An aspartate on one of the target's strands stands out in this threonine-rich site, where a nanobody's CDR2 loop meets the surface. The target is a copper amine oxidase-like N-terminal domain-containing protein from Capsulimonas, possibly just one domain of it.

Target sequence: MSYTLNGQAVALTEEPHEKDGVVYVPLKEVVTALGGTVTWDNETKTAAATIGQWTATFQMAENTADVNGTAVTYSAPSYVDNGELYVPVDFFQQAYGYKLAGSGTDVSLSV

Starting nanobody: EVQLVESGGGVVQPGGSLRLSCVASRIDYILRLVAWYRQTPGNQRDWLATIFRTGKTIYADSVKGRFTVSRDNAKNTVYLQMNSLRPEDTALYYCRDIVGNYWGQGTLVTVSS

Predicted structure:
Amino acid sequence: MSYTLNGQAVALTEEPHEKDGVVYVPLKEVVTALGGTVTWDNETKTAAATIGQWTATFQMAENTADVNGTAVTYSAPSYVDNGELYVPVDFFQQAYGYKLAGSGTDVSLSV
Amino acid sequence: EVQLVESGGGVVQPGGSLRLSCVASRIDYILRLVAWYRQTPGNQRDWLATIFRTGKTIYADSVKGRFTVSRDNAKNTVYLQMNSLRPEDTALYYCRDIVGNYWGQGTLVTVSS
């Protein structure tokens, strides 16, 4: 149960977890660890996550995002648990082009 | 610093229509995730509608069917079309780019006979 981000083991507060066969990760912590920023609008339940030149915006509980004006689809809806927004790990592949690796709840993202 | 600029507010009779516009103060800032809000004195700001850069929209129940948010990405402009206006729609209307968390100063809409 760990994160390897760009080849570096990273300790985050929230561990990856599986829900309905999908591995989920905490959006804000992972984006921040990758050098990005997240904004959240609680009234609309919408998130904006920027890494480099790419900004993904999406509504919670949906499985699509707008990435710089282009719609992308990821494997399962995002959700909130204990105040943390979780996205399926393939969100990072679909939105930013990361390569996914790892097994079970061991998550690896690299460029 | 980026500031958003709303325009198109004014006085209109009940049942009338207005179209508001939202632009950025800087030509090099691209509007991304834009939402419209309104506020009356002494009350919290109410969310009305949000539009994604793709053109996807979401609406508050209170305005669904009467208000339409749209955008023209070539002009970097977001619009709020308000139809069937009622006196309770009287408010200061704001746009916001949620990505950068930039706001406008608002445009006043008054609905009265």

All structures and binding effects here are predictions, and none has been measured. Numbering runs sequentially along each chain, without an antibody numbering scheme. Each trial alters the nanobody and is compared with the reference, the best design so far.

## Trial 1: position 54

Q: What follows from changing threonine 54 to lysine in CDR2?

A: The variant is expected to be a far weaker binder, and the reference stays. Thr54 makes a backbone hydrogen bond to target Asp66 and rests against that residue, Gly69, Thr70 and Ala71. With lysine, no reliable pose emerges, so a long, charged side chain may not fit here.

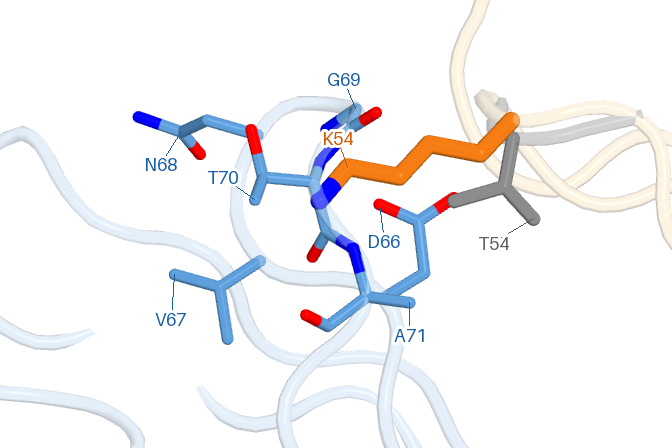
Threonine 54 to lysine, overlaid on the earlier pose near target Asp66 and Gly69 to Ala71, with the old side chain gray, the new one orange and target residues blue. Dashes in these pictures mark polar contacts in a single prediction; the text goes by what most predictions agree on, which may be fewer bonds.

## Trial 2: position 50

Q: How does threonine 50 to isoleucine fare in CDR2?

A: It outperforms in silico and becomes the reference. The threonine only grazes target Thr44, whereas isoleucine packs against it. The larger nonpolar group plausibly closes a small gap.

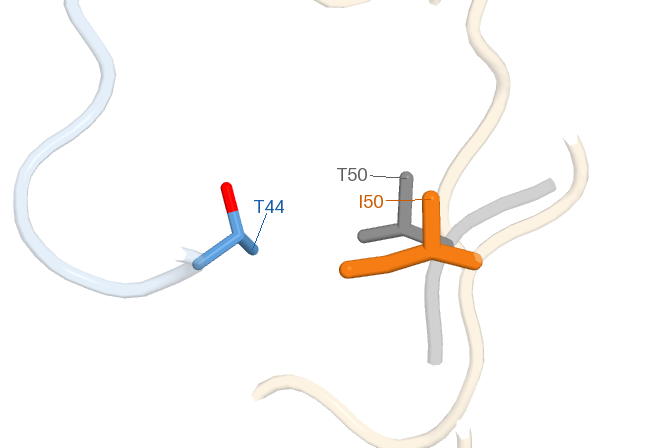
Threonine 50 to isoleucine, beside target Thr44.

## Trial 3: position 32

Q: What does arginine 32 to isoleucine do in CDR1?

A: The two designs are about level by the score, so Arg32 remains. Its hydrogen bond to target Thr55 gives way to a faint touch on target Thr57. Elsewhere, two contacts form and two disappear, and these shifts may balance out.

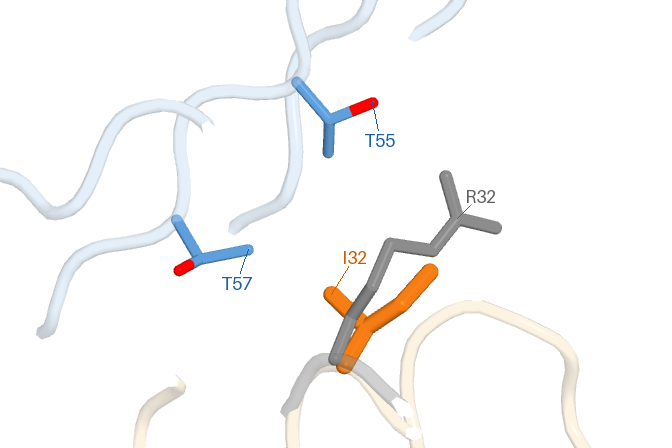
Arginine 32 to isoleucine, with target Thr55 and Thr57.

## Trial 4: position 33

Q: What happens with leucine 33 to asparagine in CDR1?

A: The design underperforms badly in silico and is dropped. Leu33 lies against target Thr46 and Thr57, whose methyl groups can complement a nonpolar side chain. Polar asparagine probably suits that patch poorly, and the model cannot place the nanobody with confidence.

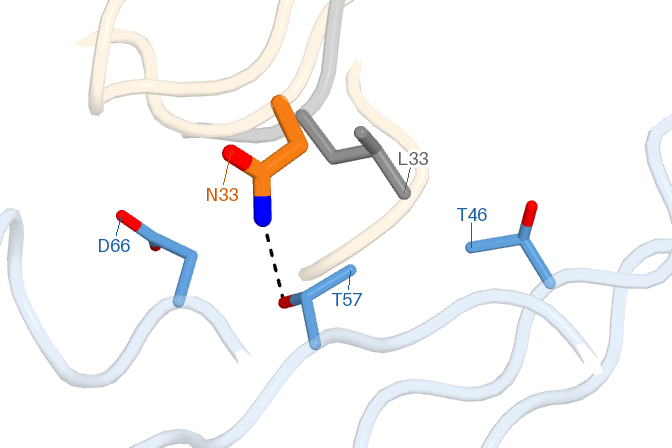
Leucine 33 to asparagine, with target Thr46, Thr57 and Asp66.

## Trial 5: position 33

Q: And leucine 33 to phenylalanine?

A: This variant is also far inferior by the score, and Leu33 stays. Leucine's fit on target Thr46 and Thr57 is replaced by an uncertain pose. Since phenylalanine is nonpolar too, size and shape seem to matter as well as polarity.

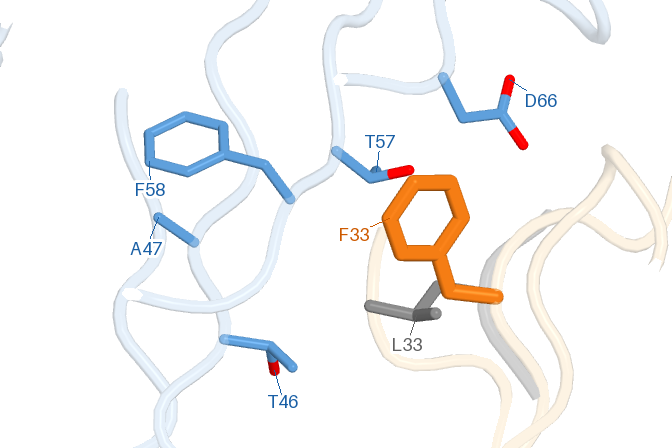
Leucine 33 to phenylalanine, overlaid on the earlier pose near target Thr46, Thr57 and Phe58.

## Trial 6: position 52

Q: What is the effect of phenylalanine 52 to leucine in CDR2?

A: A much weaker binder is expected, so the reference is unchanged. The Phe52 ring spans target Thr57, Phe58 and Asp66. Leucine yields no dependable pose, perhaps because it lacks the broad, flat face needed to cover those strands.

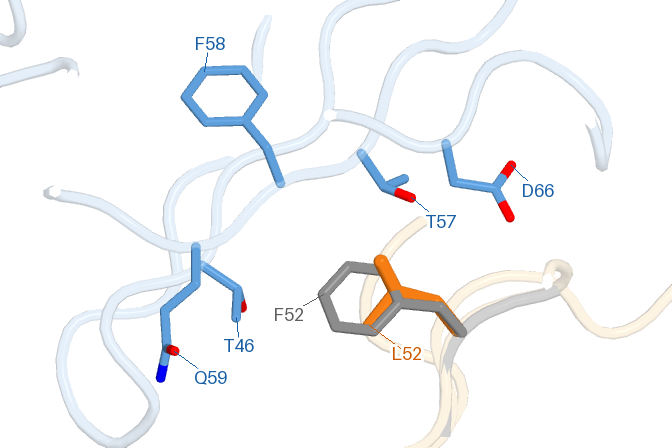
Phenylalanine 52 to leucine, with target Thr57, Phe58 and Asp66.

## Trial 7: positions 53 and 58

Q: How do arginine 53 to leucine and isoleucine 58 to asparagine fare together in CDR2?

A: The pair roughly ties in silico and is not kept. Leu53 retains arginine's backbone hydrogen bond to target Asp66 and its packing on Asn68 and Gly69. Asn58 only brushes target Gln59, where isoleucine packs. Nanobody Phe52 now reaches Gln59, and Thr54 adds a hydrogen bond to Asp66, possibly compensating.

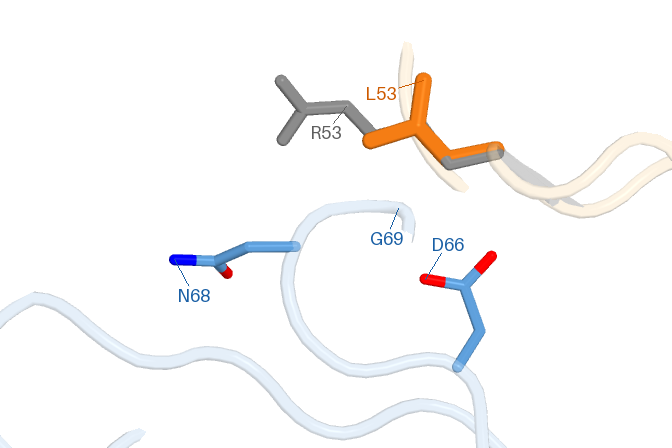
Arginine 53 to leucine, with target Asp66, Asn68 and Gly69.

## Trial 8: position 32

Q: What comes of arginine 32 to histidine?

A: The result is superior by the score and becomes the reference. Arginine's hydrogen bond to target Thr55 is exchanged for packing on both Thr55 and Asn68, which a compact, polar ring may suit. Nanobody Val99, in CDR3, also gains a backbone hydrogen bond to target Thr39.

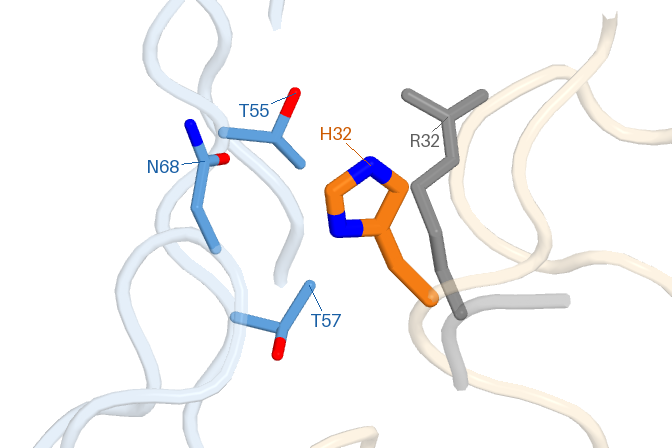
Arginine 32 to histidine, with target Thr55, Thr57 and Asn68.

## Trial 9: positions 52 and 53

Q: What about phenylalanine 52 to glutamate with arginine 53 to leucine?

A: This combination underperforms by a wide margin in silico and is discarded. Glu52 hydrogen-bonds to target Thr57, but loses the ring's contact with Phe58 and brings negative charge close to Asp66. Nanobody Val99 also leaves target Ala48. Leu53 keeps arginine's contacts, so glutamate is the likelier cause, though it is not tested alone.

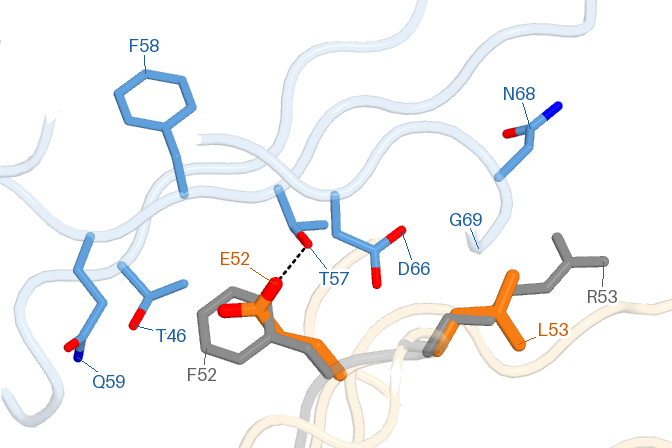
Phenylalanine 52 to glutamate and arginine 53 to leucine, with target Thr57, Asp66, Asn68 and Gly69.

## Trial 10: position 96

Q: What does arginine 96 to glutamate do in CDR3?

A: It is expected to give a far weaker binder, and Arg96 stays. The arginine forms a salt bridge with target Asp41. Reversing the charge probably turns attraction into repulsion, and no convincing pose is found.

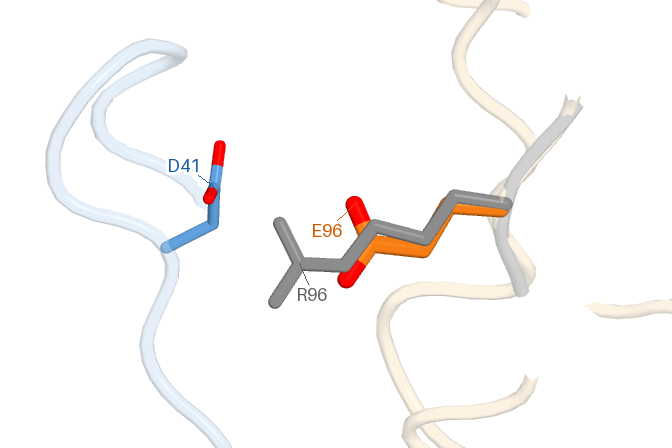
Arginine 96 to glutamate, overlaid on the earlier pose beside target Asp41.

## Trial 11: position 53

Q: How does arginine 53 to lysine compare?

A: Predicted binding is about the same, and the reference stands. Lysine preserves the backbone hydrogen bond to target Asp66 and the packing on Asn68 and Gly69. Neither appears to need arginine's particular charged tip.

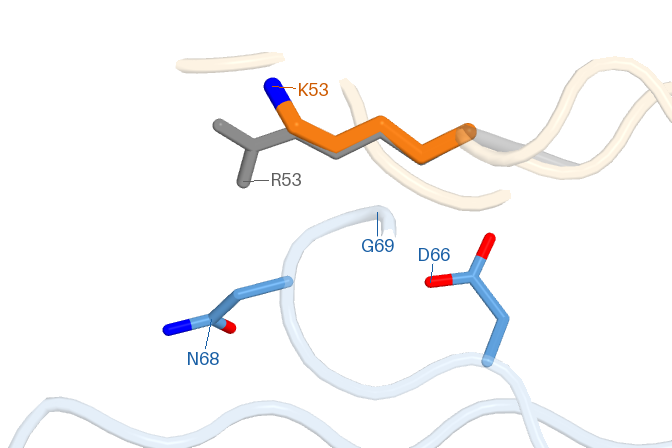
Arginine 53 to lysine, with target Asp66, Asn68 and Gly69.

## Trial 12: positions 50 and 101

Q: What follows from isoleucine 50 to threonine, a reversion, plus asparagine 101 to aspartate in CDR3?

A: The variant outperforms in silico, and both substitutions enter the reference. Thr50 again only grazes target Thr44, and position 101 has no lasting target contact before or after. Nanobody Phe52 trades target Phe58 for Thr46, Lys56 gains a hydrogen bond to target Gln59, and Ile58 reaches target Thr44. The substituted residues' own contacts do not explain the gain, and neither can be credited alone.

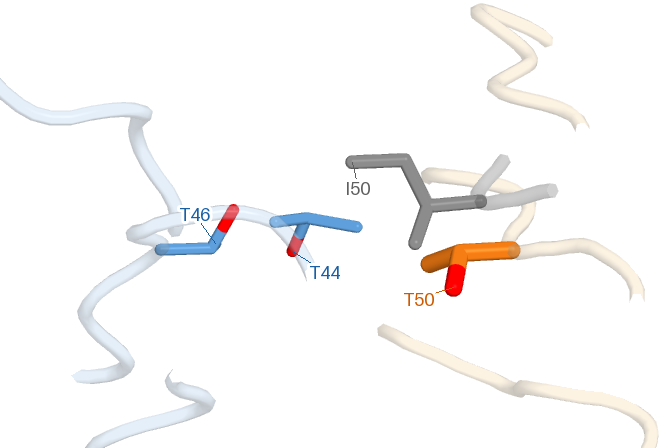
Isoleucine 50 to threonine, with target Thr44 and Thr46.

## Trial 13: position 33

Q: How does leucine 33 to phenylalanine fare in this new reference?

A: Again it is far inferior by the score and is left behind. Leu33 still sits on target Thr46 and Thr57, while the ring gives no trustworthy pose. The repeat supports the idea that space here is limited.

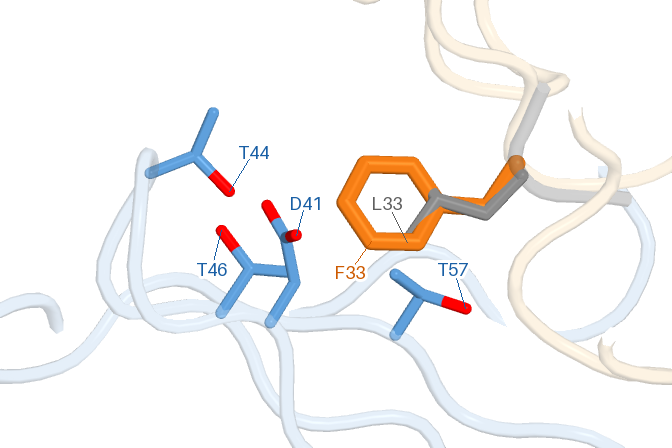
Leucine 33 to phenylalanine, with target Thr44, Thr46 and Thr57.

## Trial 14: position 52

Q: What happens with phenylalanine 52 to proline?

A: A much weaker binder is expected, so Phe52 remains. Its ring now covers target Thr46, Thr57 and Asp66. Proline offers less surface and constrains the backbone, either of which could explain why the pose becomes uncertain.

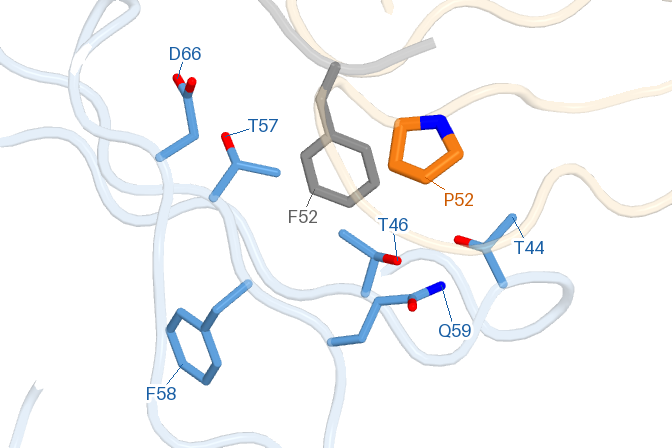
Phenylalanine 52 to proline, with target Thr46, Thr57 and Asp66.

## Trial 15: positions 33 and 52

Q: What results from leucine 33 to phenylalanine with phenylalanine 52 to isoleucine?

A: The pair underperforms heavily in silico and is not adopted. Both original residues press on target Thr46 and Thr57, and moving the ring from one position to the other leaves no credible pose. Phe33 already has that effect alone, so Ile52 cannot be judged separately.

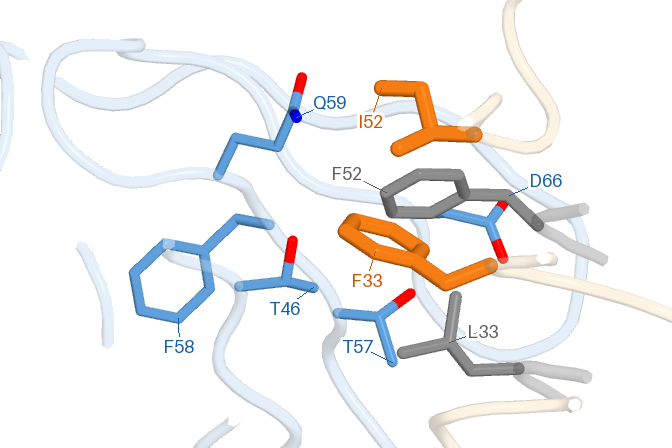
Leucine 33 to phenylalanine and phenylalanine 52 to isoleucine, with target Thr46, Thr57 and Asp66.

## Trial 16: positions 52 and 56

Q: How do phenylalanine 52 to serine and lysine 56 to tyrosine fare in CDR2?

A: They are far inferior by the score, and neither is kept. Serine removes the ring covering target Thr46, Thr57 and Asp66. Tyrosine replaces a lysine that hydrogen-bonds to target Gln59 and forms a salt bridge with Glu62. Either loss could account for the lack of a reliable pose.

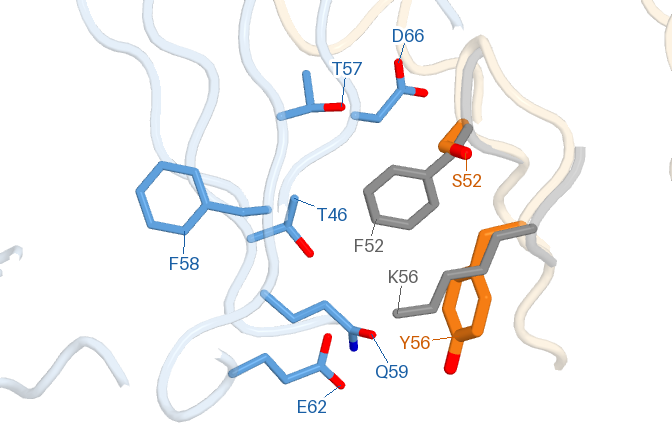
Phenylalanine 52 to serine and lysine 56 to tyrosine, overlaid on the earlier pose near target Thr57, Gln59, Glu62 and Asp66.

## Trial 17: positions 32 and 53

Q: What about histidine 32 to arginine with arginine 53 to phenylalanine?

A: This design is expected to be a far weaker binder and is set aside. In the reference, His32 touches target Thr55 and Asn68, while Arg53 meets Asp66, Asn68 and Gly69. The variant cannot be placed confidently. Earlier designs accommodate Arg32, which casts suspicion on the bulky Phe53, but the combination could be responsible.

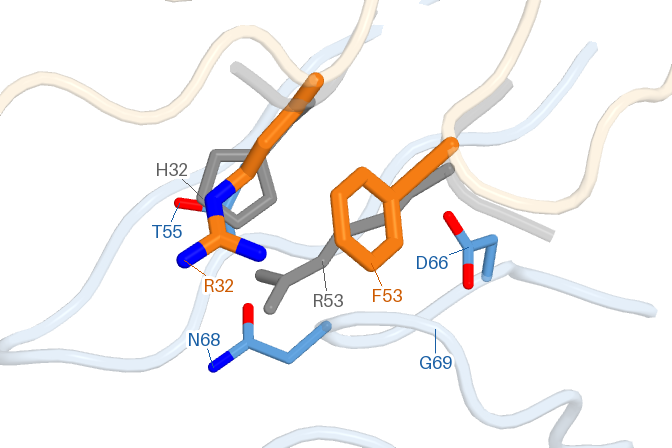
Histidine 32 to arginine and arginine 53 to phenylalanine, with target Thr55, Asp66, Asn68 and Gly69.

## Trial 18: position 54

Q: What does threonine 54 to isoleucine do?

A: It outperforms in silico and becomes the reference. Ile54 keeps the backbone hydrogen bond to target Asp66 and the packing on Asp66, Gly69 and Thr70, and extends to Ala71. Unlike lysine, isoleucine shares threonine's branching near the backbone, so it probably preserves the fit while adding nonpolar surface.

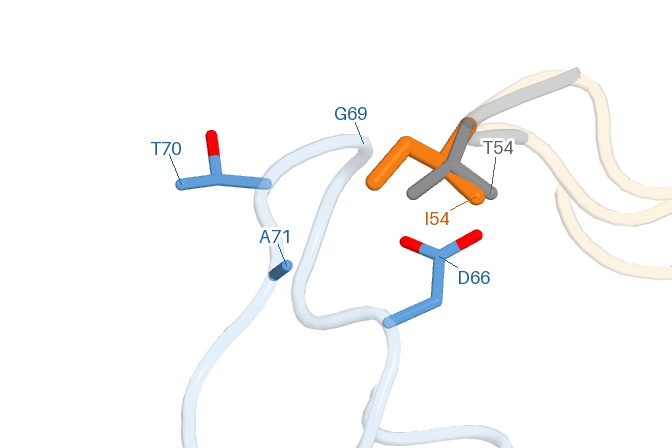
Threonine 54 to isoleucine, with target Asp66, Gly69, Thr70 and Ala71.

## What the target wants

The best design carries arginine 32 to histidine, threonine 54 to isoleucine and asparagine 101 to aspartate. It is expected to be a far stronger binder than the start, and its interface is predicted with confidence.

Final nanobody: EVQLVESGGGVVQPGGSLRLSCVASRIDYILHLVAWYRQTPGNQRDWLATIFRIGKTIYADSVKGRFTVSRDNAKNTVYLQMNSLRPEDTALYYCRDIVGDYWGQGTLVTVSS

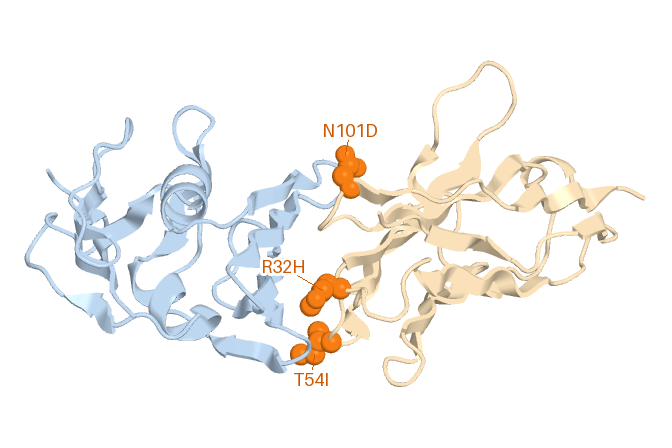
The final complex, with the target pale blue, the nanobody pale orange and side chains that differ from the start as orange spheres.

The predictions favor a nonpolar center, with nanobody Leu33 and Phe52 lying on target Thr46 and Thr57. Beside it, the backbone at nanobody positions 53 and 54 hydrogen-bonds to target Asp66. Position 54 does best with branched, nonpolar isoleucine, while 53 accepts arginine, lysine and apparently leucine. At position 32, histidine's compact ring is favored against target Thr55 and Asn68.

Around the edge, nanobody Lys56 pairs with target Glu62, and the backbone of Ile98 and Val99 bonds to target Thr39, though these contacts are not tested individually. Arg96 is preferred to glutamate near target Asp41, although its salt bridge is not among the final contacts.

The predictions argue against asparagine or a bulky ring at nanobody position 33, giving up the ring at 52, lysine at 54, and negative charge facing target Asp41 or Asp66.